# Mutating a nanobody against a Myroides cAMP-binding domain

The target is a cAMP-binding domain from Myroides, of the kind found in CRP or in the regulatory subunits of cAMP-dependent protein kinases.

Target sequence: MINKELLMKYGAELVCYEKDDFVFEEGMPAEFFYQIVSGQIKLNTFEKDDKEFIYSIRTRRQSFGEPTLFLGVDYLCNAIAMEKSFLYVLPSEAFFLMLKENHHISLKVHKSVSHRLYFKGIMLPDITTQDSERRVMTLLNYLKANWASEANETKLFTVDLTRQQIGDMTGLRVETVIRTIKKLKSDNKLRIIKGKIVL

Starting nanobody, numbered sequentially along the chain: QVQLQESGGGLVQAGGSLRLSCAASGSLFRILYMGWYRQAPGKQRELLASINTNGRILYADSVKDRFTISRDNAKNTVYLQINSLKPEDTAVYYCNSYVLTSKKRILAYWGQGTQVTVSS

A model of the two together, with the target as the first chain:
């Protein structure tokens, strides 16, 4: 999202995280902006009985941690490396100075945060329904739309999520996700190629 | 587990200079940043200058020509030379550090602050 040269100008540090490392924990003071160079970061929360809810999975060129910096509140979720990951890390005050001095970058960050808000808005009504097909398709369409902003829209999109991860992101049990995907396939709303969902 | 100790504040006449220092001690796996902030009464804390692991220095525009940050890596100490002081520079000056721990967490540490008072 933000180019390497600009991040380095404002003093970003490159940090390596191994699989399952916590980048930050829910409730910690929010003091850093993060951008992914490579790897995958899961944004989640654990309920009292250790049930996981996944807010999002971030990958290369995507960022995280900035919404809570704008609000001045503690981190809302955990950020956990799902694989070996390299991140640019930038302190809050340097991040805001970068935005203040680079209006174009400030607009890019605003747009990125607005896209996340828009998705949460369209997903929120689906949370209140009993329709598992709607929940699953809303997630899949969101993932495709985010992919298409970086690629040719005429190409097939392969979903790189497990059935369990889809369940954790939609609030559905994995058995329900499996049945739902099977139903959606039979209705020609998606394909399965080598076990992966293709749209 | 990390402690920051500021020194060098005090009362100075307008046009004068002070040299602030901040020494970091404790569990210092990897210091990513050290920097200086100030907070005047009734105002938000503002970044003045910082220096990262690679020696990259950042200054706020308000102090760019008057303040100089430097670092002694052997002592884990950062300095702020503050010149041509004005009454509006009167504030509590804070040192901070961002430290990467052995568990890959980045934690912010703050000193207790040192008062700088500039008389007219």

All structures here are computed rather than measured, so every effect on binding is a prediction.

## Leucine 100 to tryptophan

Problem: Does mutating the nanobody's leucine 100 to tryptophan increase predicted binding, decrease it or leave it unchanged?

Solution: It decreases it. Leu100, in CDR3, rests against Val15 on a target strand. With tryptophan, the model cannot place the nanobody reliably, perhaps because the large indole ring does not fit where leucine does. Leucine stays.

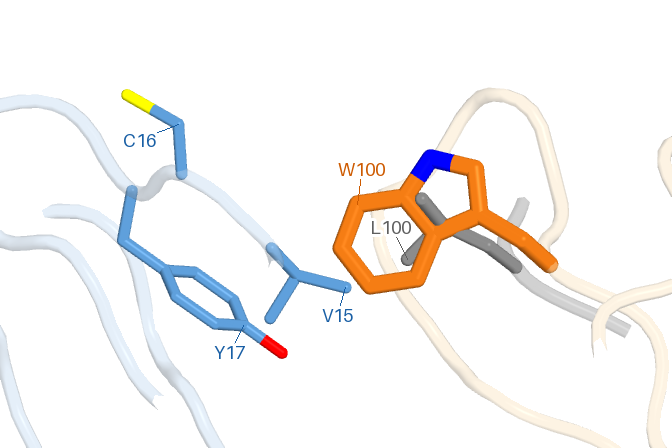
Leucine 100 to tryptophan near target Val15, Cys16 and Tyr17, with the old side chain gray, the new one orange and target residues blue. Each close-up shows one of several predicted models, with close polar atoms joined by dashes; the text follows the consensus of the predictions, so the two can differ.

## Leucine 58 to arginine

Problem: Would changing leucine 58 to arginine make the nanobody a weaker binder?

Solution: Yes, a much weaker one, by prediction. Leu58 in CDR2 lies against target Tyr10, Ala94 and Leu97, a largely hydrophobic patch. The arginine candidate has no dependable binding mode, plausibly because covering this patch with a charged group is costly. Leucine is retained.

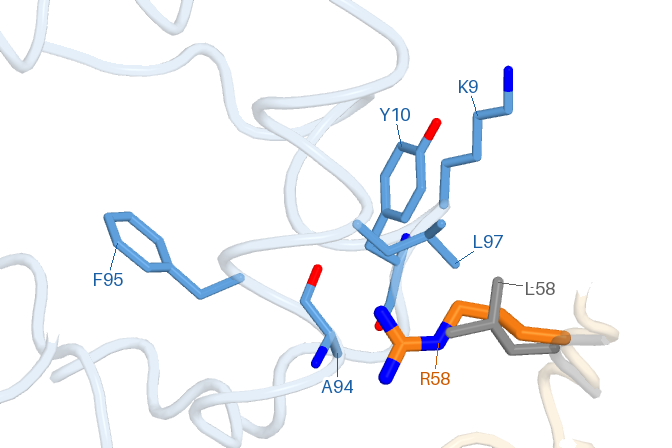
Leucine 58 to arginine, laid onto the earlier design's pose, near target Tyr10, Ala94 and Leu97.

## Tyrosine 33 to isoleucine

Problem: Which is expected to bind more tightly, the tyrosine 33 to isoleucine candidate or the best design so far?

Solution: The best design so far, still the starting sequence. Its Tyr33, in CDR1, hydrogen-bonds to the backbone of target Gly11 and Ala12 and leans against Gly11 and Pro91. Isoleucine has neither the hydroxyl nor the broad ring, and the modeled complex becomes uncertain. This candidate alone cannot tell us which loss matters.

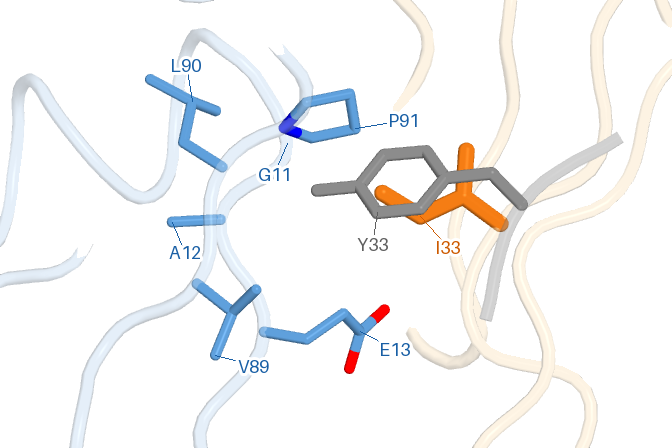
Tyrosine 33 to isoleucine beside target Gly11, Ala12 and Pro91.

## Tyrosine 33 to phenylalanine

Problem: Suppose we can afford only mutations that improve predicted binding. Does tyrosine 33 to phenylalanine qualify?

Solution: It qualifies; predicted binding goes up. Phe33 gives up the backbone hydrogen bonds and settles against target Glu13 and Pro91. Elsewhere, the nanobody's Arg30 gains a hydrogen bond to the backbone of target Leu14, while its Tyr98 loses one to target Glu93. Together with the isoleucine result, this suggests that the ring matters and the hydroxyl is dispensable. Phe33 is carried forward.

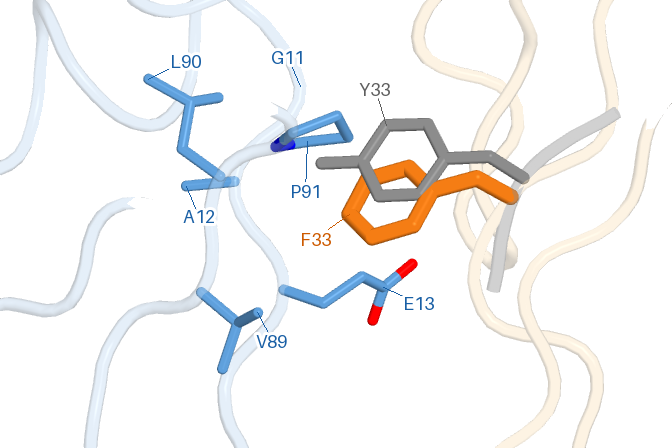
Tyrosine 33 to phenylalanine beside target Gly11, Ala12, Glu13 and Pro91.

## Lysine 104 to arginine

Problem: Does lysine 104 to arginine improve the modeled fit to the target?

Solution: No, predicted binding is about the same. At this CDR3 position, both residues hydrogen-bond to the backbone of target Cys16 and lie against Tyr17. Arginine adds a salt bridge to target Asp21, and the nanobody's Arg45 and Asn52 gain polar contacts with target Glu93 and Glu13, respectively. Such contacts may barely repay the cost of displacing water. Lysine stays.

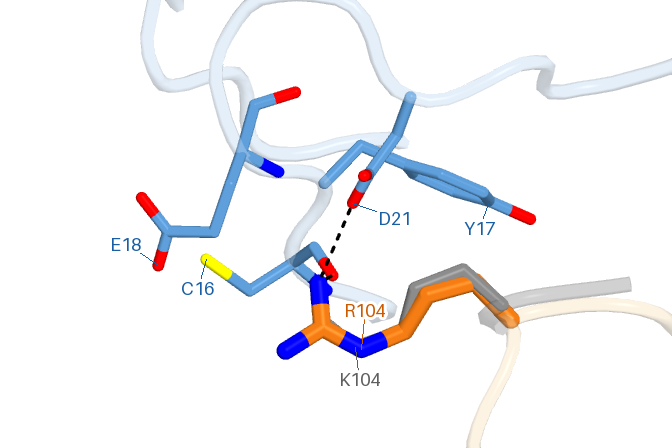
Lysine 104 to arginine near target Cys16, Tyr17 and Asp21.

## Isoleucine 106 to phenylalanine

Problem: Is isoleucine 106 to phenylalanine likely to harm binding?

Solution: Yes, the predicted harm is large. Ile106 in CDR3 meets the hydrophobic strand residues Phe32 and Val89 of the target. Phenylalanine is also hydrophobic, yet the model finds no trustworthy arrangement for it, which points to a problem of size or shape. The mutation is dropped.

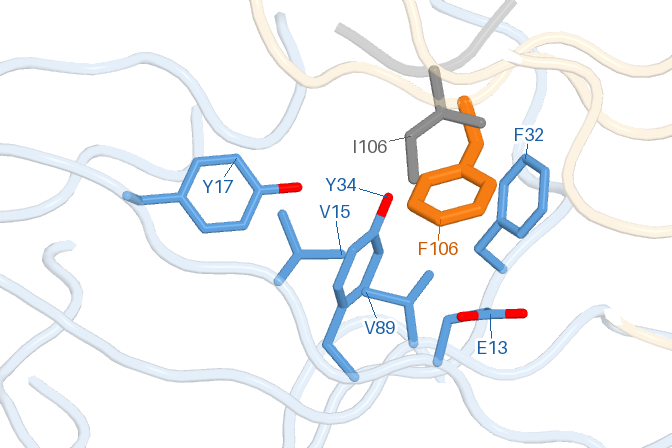
Isoleucine 106 to phenylalanine near target Val15, Phe32, Tyr34 and Val89.

## Lysine 104 to glycine

Problem: With lysine 104 changed to glycine, is predicted binding higher, lower or unchanged?

Solution: Much higher. Lysine's contacts with target Cys16 and Tyr17 give way to a hydrogen bond from the Gly104 backbone to Tyr17. The nanobody's Phe33, Leu58 and Tyr98 now reach target Val89, Glu93 and Glu31, respectively. A few other contacts lapse, and its Asp61 no longer sits near the like-charged target Glu101.

Glycine may let CDR3 bend in a way that lysine and arginine resist, reseating the whole interface. Gly104 joins Phe33 in the best design so far.

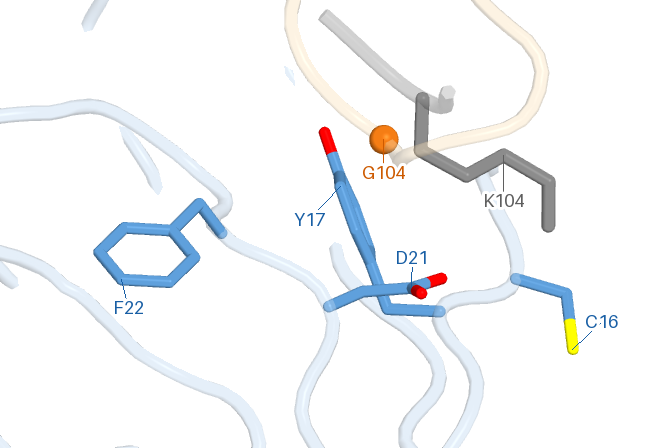
Lysine 104 to glycine near target Cys16, Tyr17, Asp21 and Phe22.

## Arginine 56 to serine

Problem: Might arginine 56 to serine weaken the interaction?

Solution: Yes, the candidate is predicted to be weaker. Arg56 in CDR2 lies over target Gly11, whereas the short serine only grazes Met8 and Gly11. The nanobody's Arg105 also loses its packing against target Phe22. Arg56 forms no salt bridge, so its value may lie in its reach. It is kept.

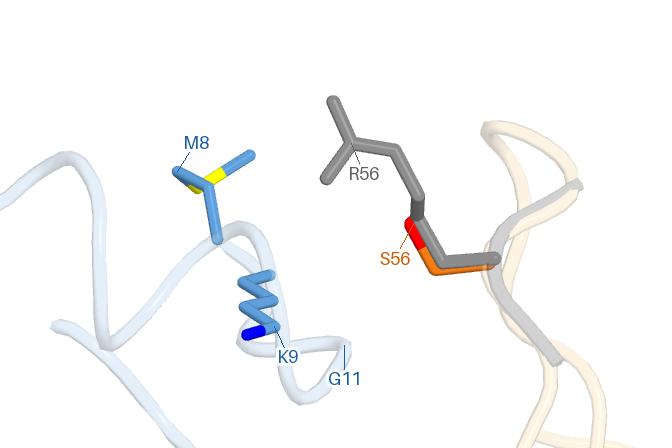
Arginine 56 to serine near target Met8, Lys9 and Gly11.

## Glycine 104 to isoleucine

Problem: Compare the glycine 104 to isoleucine candidate with the best design so far: which should bind more tightly?

Solution: The best design so far, by a wide predicted margin. Gly104 hydrogen-bonds through its backbone to target Tyr17, but with isoleucine no convincing complex emerges. Isoleucine branches right next to the backbone and restricts its angles, which fits the idea that this loop benefits from freedom here. Glycine remains.

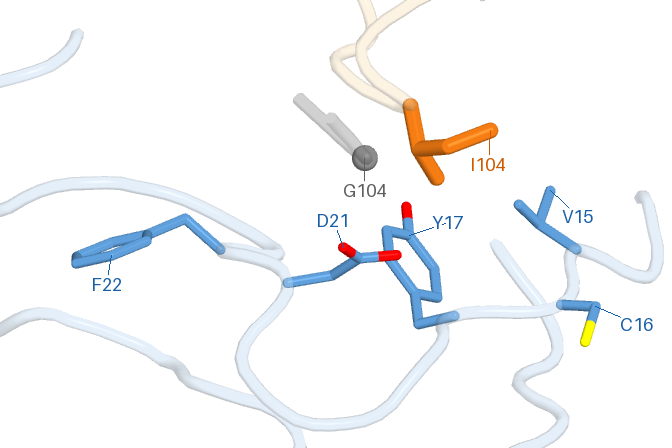
Glycine 104 to isoleucine near target Tyr17, Asp21 and Phe22.

## Arginine 105 to proline

Problem: If only gains in predicted binding earn a place, does arginine 105 to proline earn one?

Solution: It does not; predicted binding is flat. Arg105 in CDR3 makes a backbone-to-backbone hydrogen bond with target Phe22, lies along Phe22 and Glu25, and forms a salt bridge with Glu25. Proline loses both polar links but touches Phe22 and Met28, and the nanobody's Gly104 loses its bond to target Tyr17. The nonpolar contact apparently offsets these losses. Arginine stays.

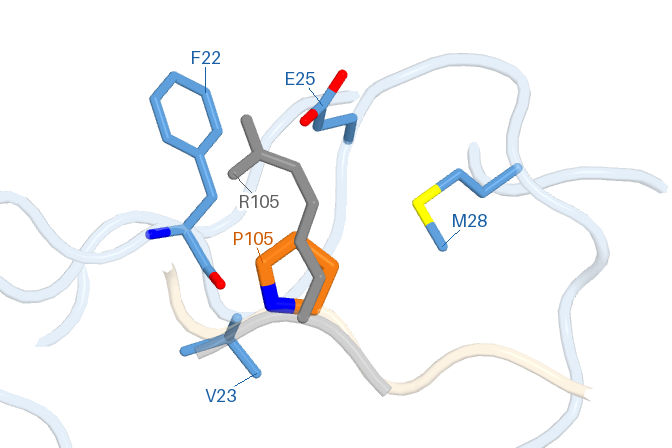
Arginine 105 to proline beside target Phe22, Glu25 and Met28.

## Arginine 105 to leucine

Problem: Does arginine 105 to leucine make the two surfaces more complementary?

Solution: Yes, predicted binding improves. Leu105 gives up the salt bridge but keeps the backbone hydrogen bond to target Phe22, which proline cannot donate, and nestles against Phe22, Phe24, Glu25 and Met28. This target loop seems to reward hydrophobic coverage more than charge pairing. The bond from the nanobody's Gly104 to target Tyr17 disappears again, so it is probably not the main source of glycine's benefit. Leu105 is carried forward.

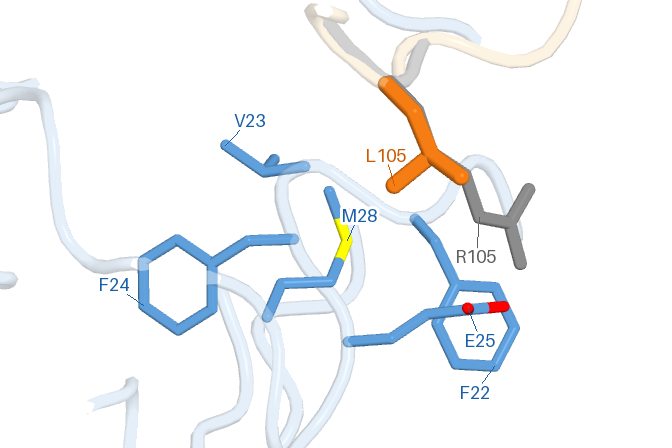
Arginine 105 to leucine beside target Phe22, Phe24, Glu25 and Met28.

## Leucine 32 to asparagine

Problem: Should we expect leucine 32 to asparagine to hurt binding?

Solution: Yes, severely, according to the model. Leu32 in CDR1 covers target Glu13 and Val15, while the polar asparagine holds no lasting contact. The nanobody's Arg30 loses its salt bridge to target Glu13 and its hydrogen bond to the Leu14 backbone, and its Phe33 leaves Glu13. New contacts from nanobody Ile31, Leu47 and Arg56 do not compensate. Leucine likely anchors CDR1 on this strand, and it stays.

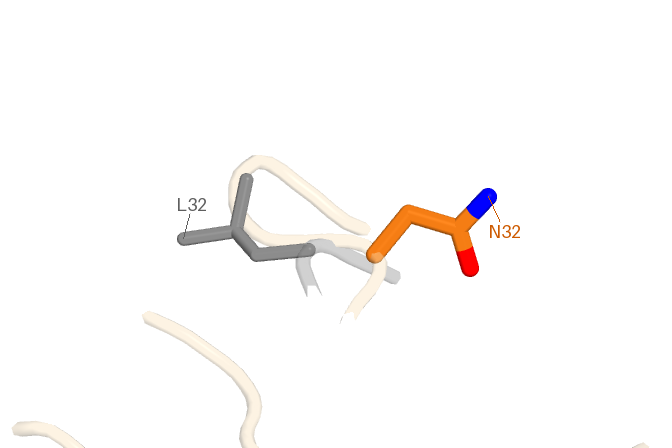
Leucine 32 to asparagine, with the old binder laid onto the new pose and no target residue close enough to draw.

## Asparagine 54 to glutamine

Problem: How would you classify predicted binding after mutating asparagine 54 to glutamine: increased, decreased or unchanged?

Solution: Essentially unchanged. Asn54 in CDR2 only brushes target Met8 and Glu13, and glutamine only brushes Glu13. Exchanging similar amides at the rim of the interface seems to matter little, so asparagine is retained.

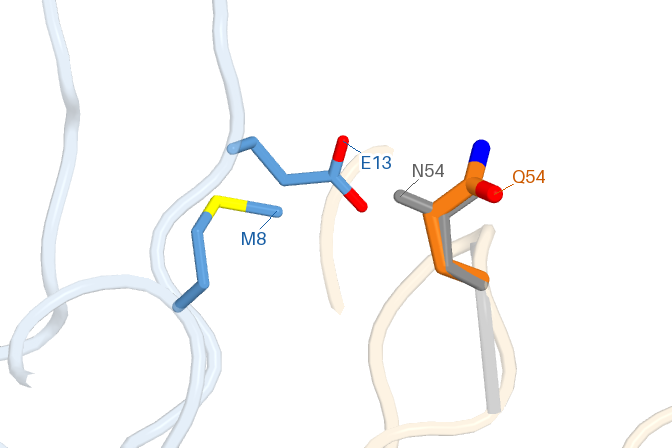
Asparagine 54 to glutamine near target Met8 and Glu13.

## Phenylalanine 33 to histidine

Problem: Could phenylalanine 33 to histidine leave us with a weaker binder?

Solution: Yes, a far weaker one in the prediction. Phe33 now fits among target Glu13, Phe32, Val89 and Pro91, whereas histidine just skims Pro91. The nanobody's Arg30 loses its links to target Glu13 and Leu14, and its Leu32 leaves target Val15, despite a few contacts gained elsewhere. Aromaticity alone appears insufficient: the site seems to prefer a larger, nonpolar ring. Phenylalanine stays.

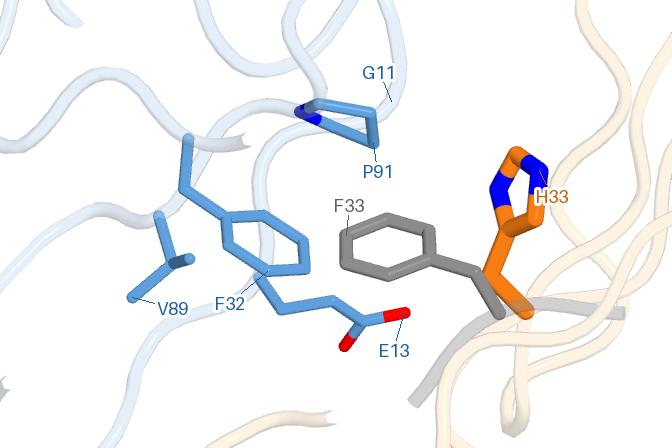
Phenylalanine 33 to histidine near target Glu13, Phe32, Val89 and Pro91.

## Lysine 103 to tryptophan

Problem: Between the lysine 103 to tryptophan candidate and the best design so far, which is predicted to bind more tightly?

Solution: The best design so far, so lysine is kept. At this CDR3 position, both side chains make only glancing contact with target Asp21 and Phe22. The contacts do not explain the drop.

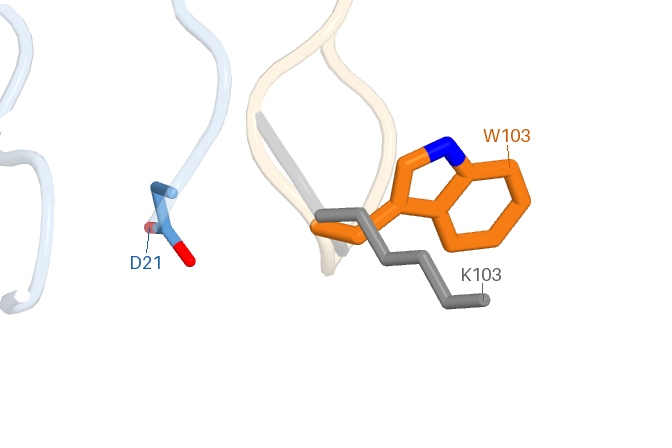
Lysine 103 to tryptophan near target Asp21.

## Isoleucine 106 to phenylalanine, with Gly104 and Leu105

Problem: Now that CDR3 has changed, does isoleucine 106 to phenylalanine qualify as an improvement?

Solution: It does not; predicted binding again falls sharply. Ile106 touches target Phe32, and phenylalanine extends to Val15 and Val89 as well, while the nanobody's Gly104 regains its bond to target Tyr17. But in CDR1, Arg30 loses its links to target Glu13 and Leu14, and Leu32 loses target Val15. The larger ring may gain its contacts by displacing CDR1. Isoleucine remains.

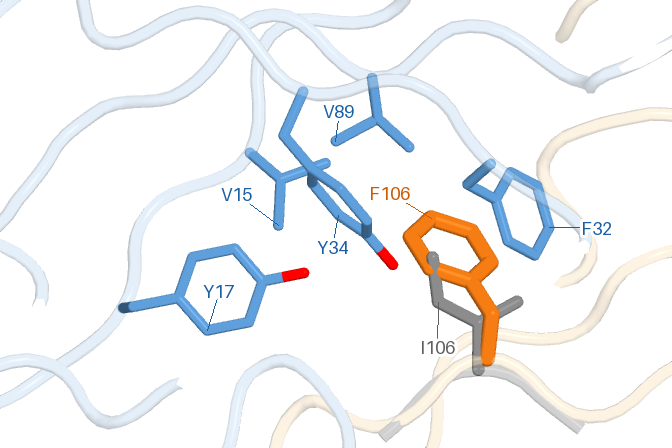
Isoleucine 106 to phenylalanine near target Val15, Phe32 and Val89.

## Leucine 107 to phenylalanine

Problem: Does leucine 107 to phenylalanine give a better modeled fit at the interface?

Solution: No, predicted binding stays about level. Leu107 in CDR3 scarcely reaches target Met28. Phenylalanine makes firmer contact, but the nanobody's Leu105 loses its backbone hydrogen bond to target Phe22. The two effects may cancel, and leucine is kept.

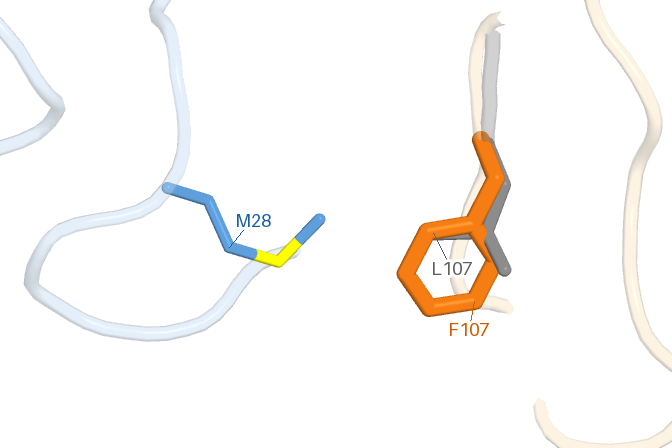
Leucine 107 to phenylalanine beside target Met28.

## What this target wants from a binder

The best design overall combines tyrosine 33 to phenylalanine, lysine 104 to glycine and arginine 105 to leucine. It is predicted to bind far better than the starting nanobody, with a confidently modeled interface.

Final sequence: QVQLQESGGGLVQAGGSLRLSCAASGSLFRILFMGWYRQAPGKQRELLASINTNGRILYADSVKDRFTISRDNAKNTVYLQINSLKPEDTAVYYCNSYVLTSKGLILAYWGQGTQVTVSS

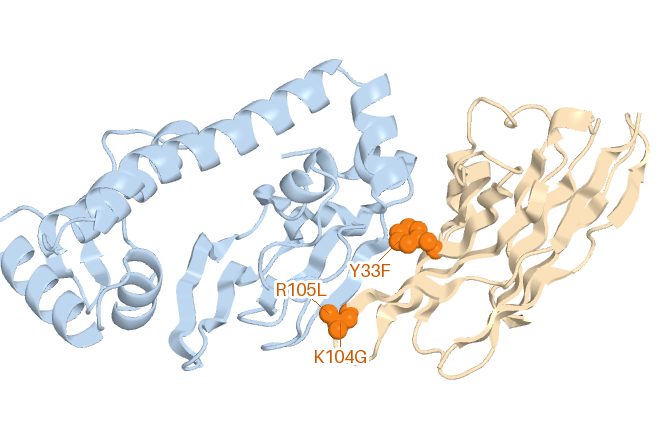
The whole final complex, with the target pale blue, the nanobody pale orange and the side chains that differ from the start as orange spheres.

In CDR1, the predictions favor leucine at 32 over target Val15 and a nonpolar aromatic ring at 33 against target Phe32, Val89 and Pro91. In CDR2, they favor a long side chain at 56 and leucine at 58 against target Ala94 and Leu97. In CDR3, they favor glycine at 104, leucine at 105 against the target loop from Phe22 to Met28, and aliphatic residues of moderate size at 100 and 106.

Polar contacts complete the modeled interface, though these positions go untested: the nanobody's Arg30 and Thr53 engage target Glu13, its Asn52 the backbone of target Gly11, its Tyr37 target Glu93, and its Tyr98 target Glu31.

The predictions argue against arginine at 58, asparagine at 32, histidine or isoleucine at 33, isoleucine at 104, and bulky rings at 100, 103 or 106. Above all, they favor snug hydrophobic contacts that leave CDR1's hold on the target's Glu13 to Val15 strand intact.